# Mutating a nanobody against ribosomal protein eL33

The starting design is a nanobody that lies across the strands of large ribosomal subunit protein eL33 from Ignisphaera, using its framework as well as its three CDR loops.

Target: MIMQSKSNIVIGRILGYKRGGGRQYNNKVLIKVFIDSKNIHKLIGSKVIAKDSKDNTYNGKIVKIHSTKNTVAIAHFKPNIPGQLIGSTVSIFLLK

Starting nanobody: EVQLVESGGGLVQAGGSLRLSCVASGITVEDYILAWYRQPPGNERDWVATIVDDDEMYADSVKGRFTVSRDNAKNTLYLQMNSLEPEDTATYYCWDFNNDIWGQGTLVTVSS

The predicted pose of the binder on its target:
């Protein structure tokens, strides 16, 4: 993990998602974020980038902190994260 | 040292049930993020289920048939698999997202 060359960028891993009834609106995507727990609140509003093996880009935004203890955040993505990306790393661009 | 040991795999007929266990050491299942993955023969590992606190998440292919749970006193993660189908045949792995540690896996074979 190369954190020093990209200040304000942290790494996360996609843990899973929950879909809304019948449609994918307001899907919760849970992300484990590799950040010091004292800084977890800096994540709200941060941009998240995921890429698949076909070089498709999935743009997300952190909307809520799920667990400060486990450093888990909730993001909304467009387009929605496919199941093949669960467990993949993501880049999180901190606002502060 | 973190270790995850899966067990409970075996041969079962379609429509049957199995319960997998993942016993953890070096971490607590209560405080860590754990997941189940599976690797069908000749294929990549696929996500199955994740538990974070009491929030359970499932792949679409297993939702309604599989249940992830944990027993904090036994430091064990479980996967209850019901209504098994031949497509569920795979080696099942427990994964610790926090430490990026995998177990050695337990083989589940579902025959028709």
């Amino acid at each position: 993990m190369i954190m020093q060359s990209k200040s304000n960028i942290v790494i996360g891993r996609i843990l899973g998602y929950k879909r809304g009834g019948g449609r994918q609106y307001n899907n919760k995507v849970l992300i484990k974020v590799f950040i010091d727990s004292k800084n977890i609140h800096k994540l709200i509003g941060s941009k998240v980038i995921a890429k698949d093996s076909k070089d498709n880009t999935y743009n997300g935004k952190i909307v809520k902190i799920h667990s400060t203890k486990n450093t888990v955040a909730i993001a909304h993505f467009k387009p929605n994260i496919p199941g093949q990306l669960i467990g993949s790393t993501v880049s999180i661009f901190l606002l502060k | 040292e973190v270790q995850l040991v899966e067990s409970g795999g075996g041969l079962v007929q379609a429509g049957g049930s199995l319960r997998l266990s993942c016993v953890a050491s070096g971490i607590t299942v209560e405080d860590y993020i754990l997941a189940w993955y599976r690797q069908p023969p000749g294929n990549e590992r696929d996500w199955v289920a994740t538990i974070v606190d009491d929030d359970e998440m499932y792949a679409d292919s297993v939702k309604g048939r599989f249940t992830v749970s944990r027993d904090n006193a036994k430091n064990t993660l479980y996967l209850q698999m019901n209504s098994l189908e031949p497509e569920d045949t795979a080696t099942y792995y427990c994964w610790d997202f926090n430490n990026d540690i995998w177990g050695q896996g337990t083989l589940v074979t579902v025959s028709s």

Numbering is sequential along each chain and follows no antibody scheme. All structures and binding changes here are a computational model's predictions, not experimental observations.

Target Leu15 is central, with nanobody Ile33, Thr50 and Phe97 gathered around it and Met57 covering the next stretch of strand. In the framework, Trp47 rests on target Gly16 and Ile86, and Tyr37 hydrogen-bonds to the target backbone at Ile86 and Gly87. Around this core, nanobody Asp31, Asp55, Asp60 and Asp100 form salt bridges with target Lys69, Lys18, Arg19 and Arg13, respectively. Each candidate is built on and compared with the incumbent, the best design so far.

## Asp53His

Asp53 in CDR2 grazes target His66, Ser67 and Asn70. Histidine brings a large predicted loss, and the candidate cannot be placed reliably. This polar corner may prefer a small, acidic hydrogen-bond acceptor to a ring.

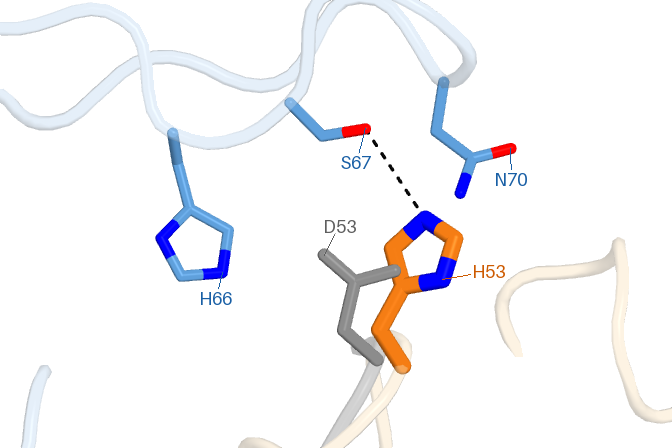
Asp53His, with the old side chain gray, the new one orange, and target His66, Ser67 and Asn70 blue. Dashes in these pictures mark polar contacts in a single prediction; a bond that most other predictions lack is treated as absent in the text.

## Met57Trp

Met57 in CDR2 lies against target Gly16, Tyr17, Lys18 and Leu30. With tryptophan, predicted binding is reduced. The binding geometry becomes uncertain, perhaps because a rigid indole is too large for the space methionine fills.

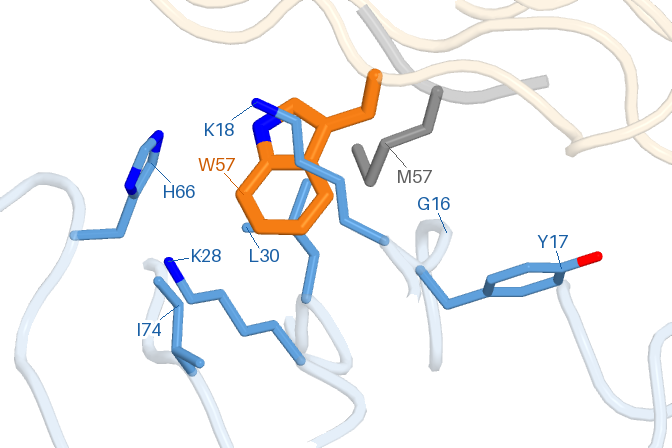
Met57Trp among target Gly16, Tyr17, Lys18, Leu30 and His66.

## Met57Lys

The same methionine, spanning target Gly16 to Lys18 and Leu30, becomes lysine. This candidate ranks far lower and has no dependable pose. Lysine is similarly long and flexible, so the likely trouble is a charge in a partly nonpolar site beside target Lys18.

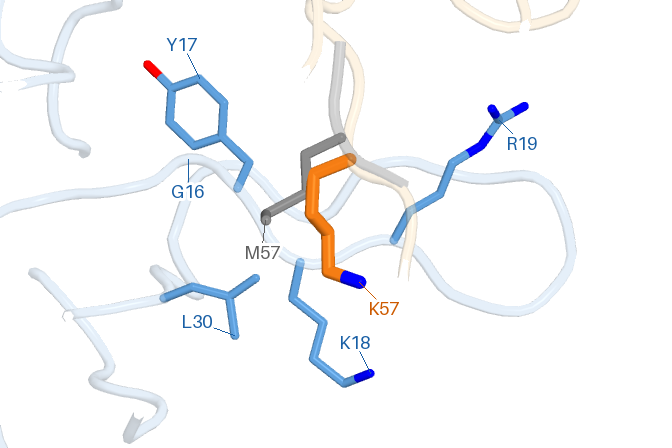
Met57Lys beside target Gly16, Tyr17, Lys18, Arg19 and Leu30.

## Asn98His

Asn98 in CDR3 only brushes target Lys32. Histidine is predicted to be tolerated, without a gain, and is not kept. It makes the same glancing contact, suggesting a peripheral position.

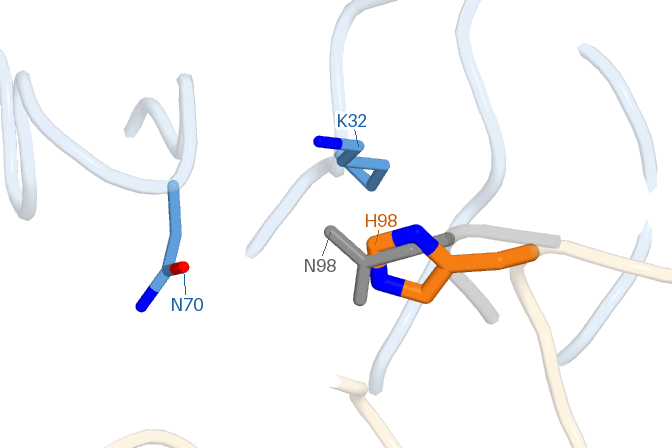
Asn98His near target Lys32 and Asn70.

## Thr50Ile

Thr50 in CDR2 sits against target Leu15 and hydrogen-bonds to its backbone. The isoleucine candidate underperforms in silico, with no well-defined placement. Isoleucine keeps the branched shape but is larger and lacks the hydroxyl, which probably leaves the target backbone without its partner.

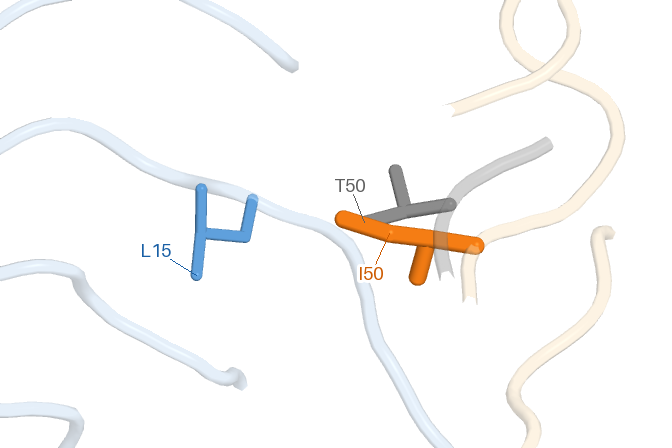
Thr50Ile next to target Leu15.

## Val52Ala

Val52 in CDR2 makes light contact with target Leu15, Leu30, His66 and Val72. Trimming it to alanine leaves predicted binding essentially unchanged, and valine stays. Alanine has no persistent contact, while nanobody Asp55 now reaches target Leu30. The valine methyls apparently contribute little.

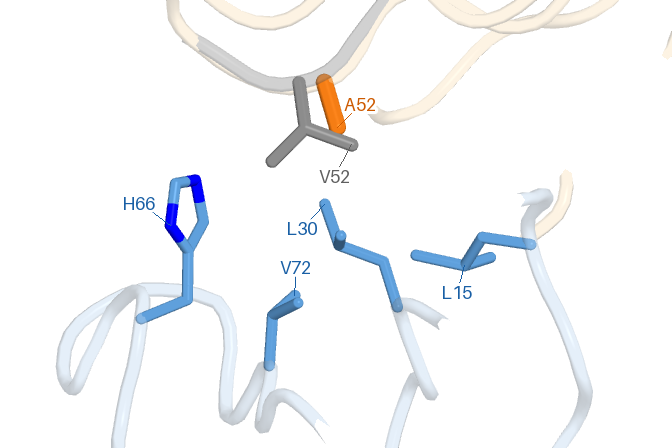
Val52Ala facing target Leu15, Leu30, His66 and Val72.

## Met57Asp

Aspartate replaces the methionine that covers target Gly16, Tyr17, Lys18 and Leu30. The mutation is predicted to be severely damaging, and no trustworthy complex emerges. Even with target Lys18 nearby, negative charge fares as poorly as positive, which points to a need for nonpolar packing.

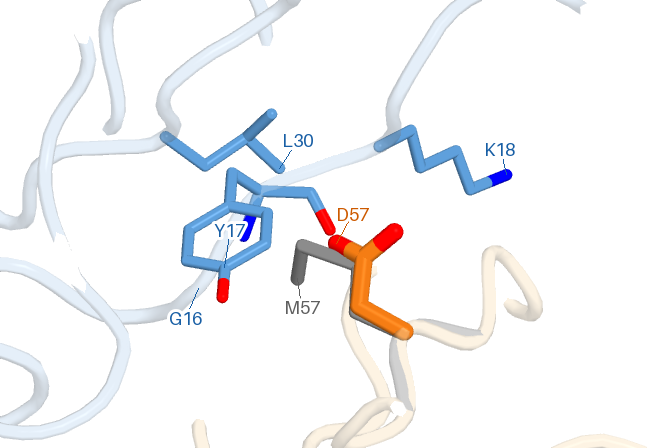
Met57Asp laid onto the incumbent's pose, with target Gly16, Tyr17, Lys18 and Leu30.

## Phe97Arg and Asp100Arg

In CDR3, Phe97 leans on target Leu15 and Asp100 pairs with target Arg13. Changing both to arginine greatly reduces predicted binding and leaves the pose unresolved. Lost aromatic packing and added positive charge near target Arg13 are both plausible causes, and this candidate cannot separate them.

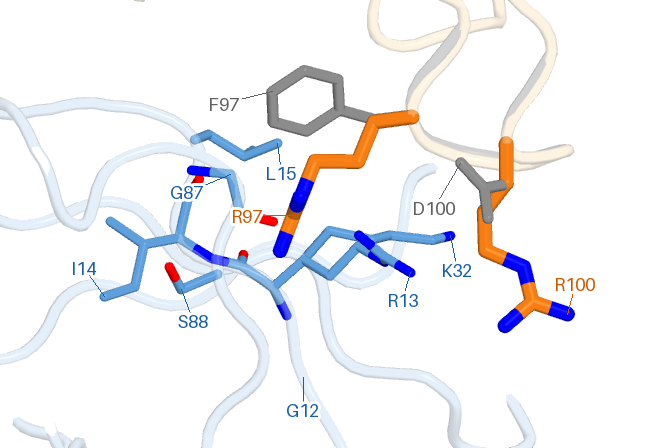
Phe97Arg and Asp100Arg laid onto the incumbent's pose, near target Arg13, Leu15, Lys32 and Gly87.

## Glu56Asp

Glu56 in CDR2 has only marginal contact with target Lys18. Shortening it to aspartate gives a predicted loss and an uncertain placement. The charge is preserved, and the contacts do not explain the result.

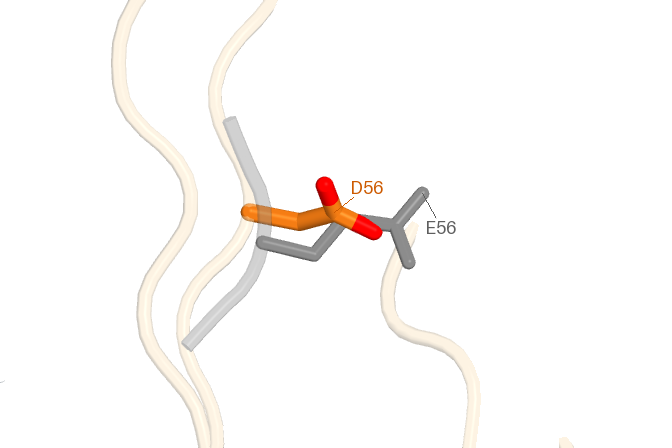
Glu56Asp, with no target residue close enough to be drawn.

## Thr50Ala and Glu56Ile

Alanine replaces nanobody Thr50, which hydrogen-bonds to target Leu15, and isoleucine replaces Glu56, which skims target Lys18. The candidate ranks far lower, with no reliable arrangement of the chains. Losing the hydroxyl would fit the Thr50Ile result, but position 56 is also sensitive, so either mutation could contribute.

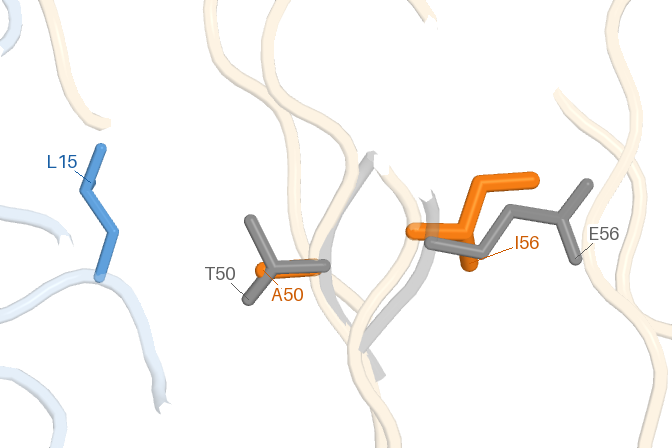
Thr50Ala and Glu56Ile laid onto the incumbent's pose, with target Leu15.

## Met57Leu

The incumbent is still the starting design, its Met57 resting on target Gly16, Tyr17, Lys18 and Leu30. Leucine here is predicted to be advantageous and is carried forward. It exchanges the contact with target Tyr17 for one with Leu15 and keeps the others. A compact, branched hydrocarbon probably fits this patch with less flexibility to lose on binding.

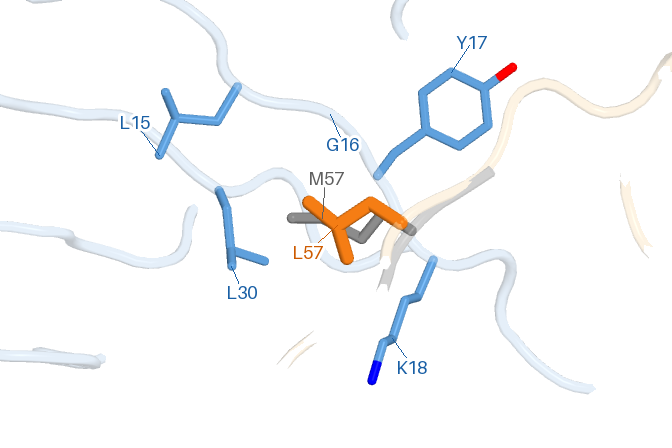
Met57Leu against target Leu15, Gly16, Tyr17, Lys18 and Leu30.

## Asp31Ser

Asp31 in CDR1 forms a salt bridge with target Lys69. The serine candidate ranks about level with the Leu57 incumbent and is not adopted. Serine merely grazes target Asn70, so the bridge seems dispensable, as solvent-exposed ion pairs often are.

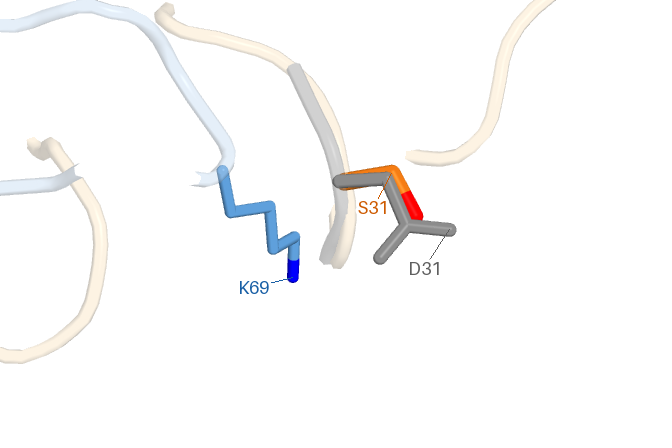
Asp31Ser near target Lys69.

## Ile33Phe

Ile33 in CDR1 nestles against target Leu15 and Lys32. Predicted binding is about unchanged with phenylalanine, so isoleucine remains. The ring keeps those contacts and adds target Asn70 and Val72, while nanobody Val52 settles onto target Leu30 and Val72. However, the incumbent's hydrogen bonds from Asp53 to target Ser67 and from Asp55 to target His66 disappear, plausibly cancelling the extra packing.

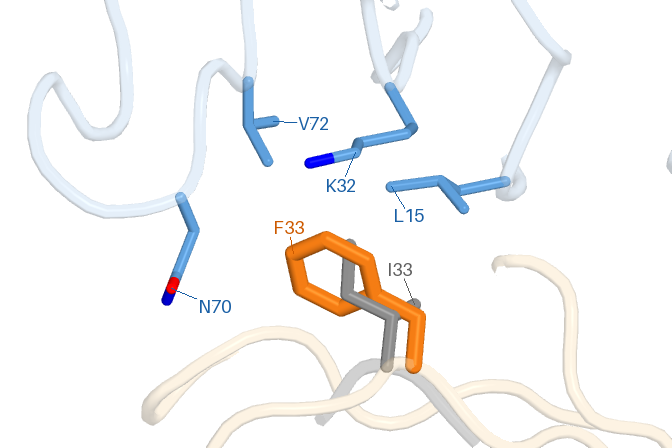
Ile33Phe among target Leu15, Lys32, Asn70 and Val72.

## Ile33Asp and Asn98Phe

Nanobody Ile33, on target Leu15 and Lys32, becomes aspartate, while Asn98, at the fringe of that lysine, becomes phenylalanine. The predicted loss is large, and the pose is ill-defined. A carboxylate against target Leu15 is a reasonable suspect, although the added ring may also matter.

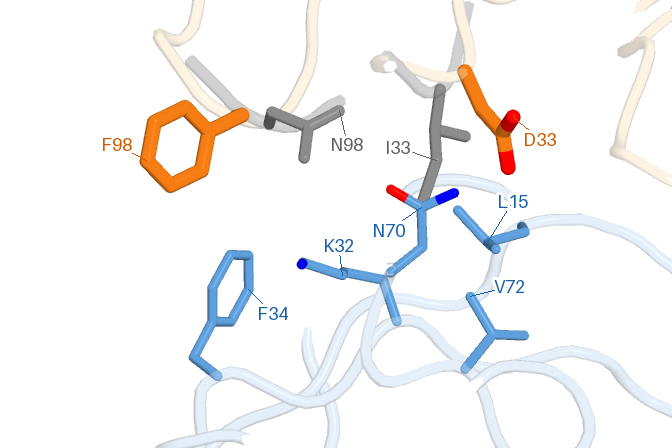
Ile33Asp and Asn98Phe laid onto the incumbent's pose, with target Leu15, Lys32, Phe34, Asn70 and Val72.

## Val52Phe and Asn98Glu

In the incumbent, Val52 lightly touches target Leu15, Leu30 and Val72, and Asn98 brushes target Lys32. With phenylalanine and glutamate, respectively, the candidate underperforms in silico. Phe52 presses against target Leu15, Leu30, His66 and Val72, while Glu98 finds no lasting partner. The ring may crowd the site or the charge may carry a cost; the contacts do not settle which.

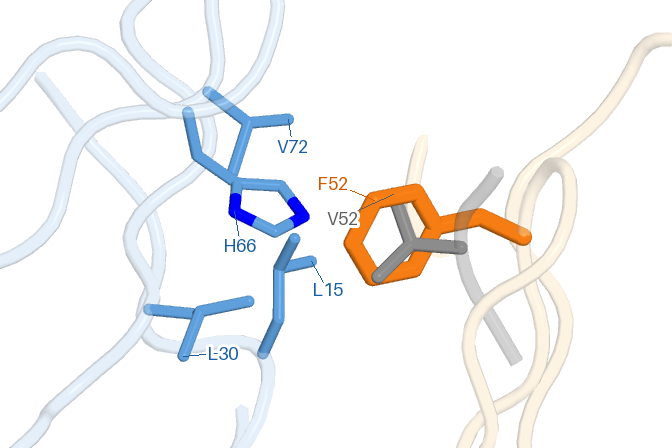
Val52Phe against target Leu15, Leu30, His66 and Val72.

## Asp55Thr and Asp100Asn

Nanobody Asp55 pairs with target Lys18 and hydrogen-bonds to target His66, while Asp100 pairs with target Arg13. With threonine at 55 and asparagine at 100, predicted binding is improved, and both join Leu57 in the incumbent.

Thr55 keeps the hydrogen bond to target His66 and also packs against it, whereas Asn100 has no stable contact. The salt bridges are gone, so they may have barely repaid the cost of stripping water from the carboxylates. Neither mutation can be credited alone.

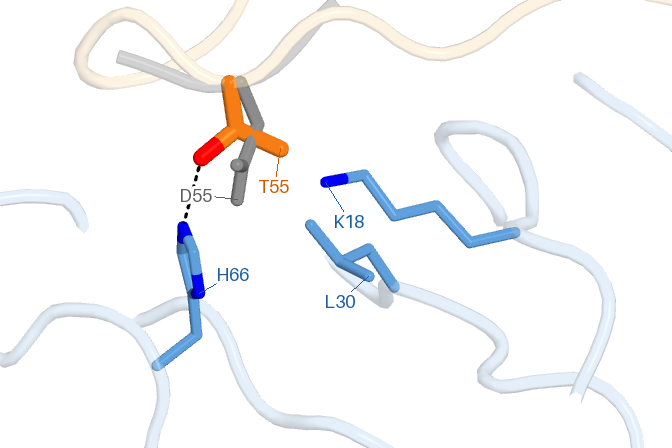
Asp55Thr beside target Lys18, Leu30 and His66.

## Leu57Phe

Nanobody Leu57 contacts target Leu15, Gly16, Lys18 and Leu30. Phenylalanine is predicted to be strongly damaging, and no convincing pose results. Together with the tryptophan result, this suggests that being hydrophobic is not enough: the site seems shaped for a medium aliphatic side chain.

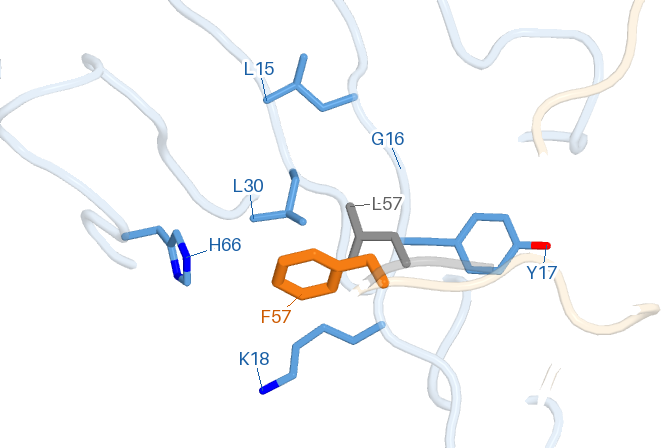
Leu57Phe among target Leu15, Gly16, Tyr17, Lys18, Leu30 and His66.

## Trp95Arg

In the incumbent, Trp95 of CDR3 rests on target Gly87. The arginine candidate outperforms it in silico and takes its place. Arg95 retains that packing and adds a hydrogen bond to the target Gly87 backbone, although it brings positive charge close to target Arg13. Nanobody Phe97 also gains a backbone hydrogen bond to that target arginine, and Asn100 now lies against it. These additions probably outweigh the repulsion.

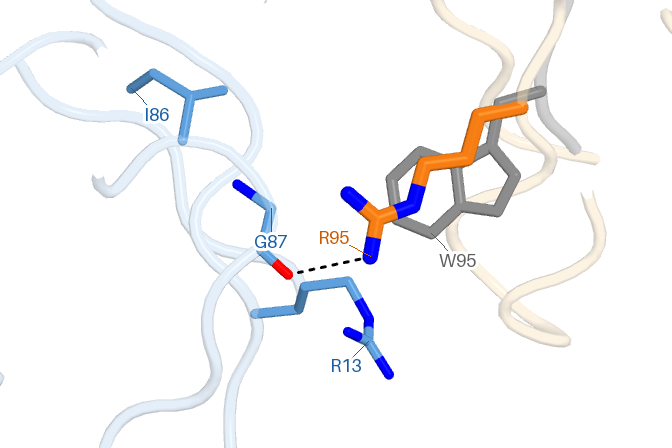
Trp95Arg near target Arg13, Ile86 and Gly87.

## Met57Leu, Asp55Thr, Asp100Asn and Trp95Arg together

The best design carries these four mutations. It ranks far higher than the start in silico and has a confidently predicted interface.

Final nanobody: EVQLVESGGGLVQAGGSLRLSCVASGITVEDYILAWYRQPPGNERDWVATIVDDTELYADSVKGRFTVSRDNAKNTLYLQMNSLEPEDTATYYCRDFNNNIWGQGTLVTVSS

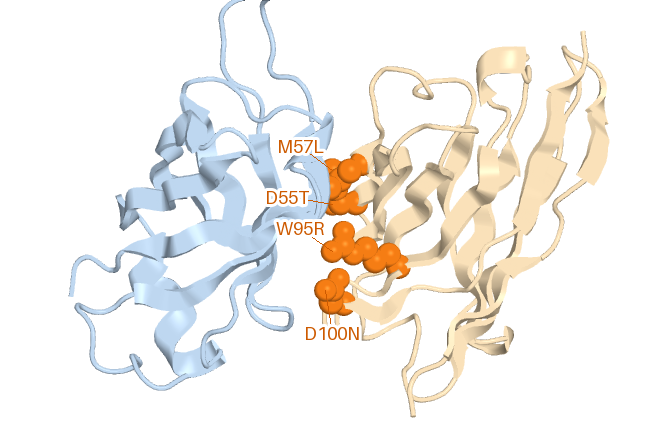
The final complex, with the target pale blue, the nanobody pale orange and the side chains that differ from the start as orange spheres.

## What this target wants

The predictions favor close nonpolar packing around target Leu15, Gly16 and Leu30. At nanobody position 57, leucine does best, followed by methionine, while aromatic and charged residues rank lower. Position 33 accepts isoleucine or phenylalanine. Trp47 and Phe97 extend the nanobody's packing surface, though neither is tested alone.

They also favor hydrogen bonds to the target backbone, from Thr50 to target Leu15 and from Arg95 to target Gly87; the untested Tyr37 does likewise at target Ile86. Small polar residues suit the neighboring corner, where Asp53 bonds to target Ser67 and Asn70, and Thr55 to target His66.

Salt bridges appear less important than this basic surface suggests. Those from nanobody position 31, and from 55 and 100 together, can go without predicted loss, while Asp60 remains paired with target Arg19, untested. The predictions argue against rings or charges at nanobody position 57, removing the Thr50 hydroxyl, histidine at 53 and shortening Glu56. Less certainly, since the evidence comes from paired mutations, they also argue against placing charges where the nanobody's hydrophobic side chains surround target Leu15.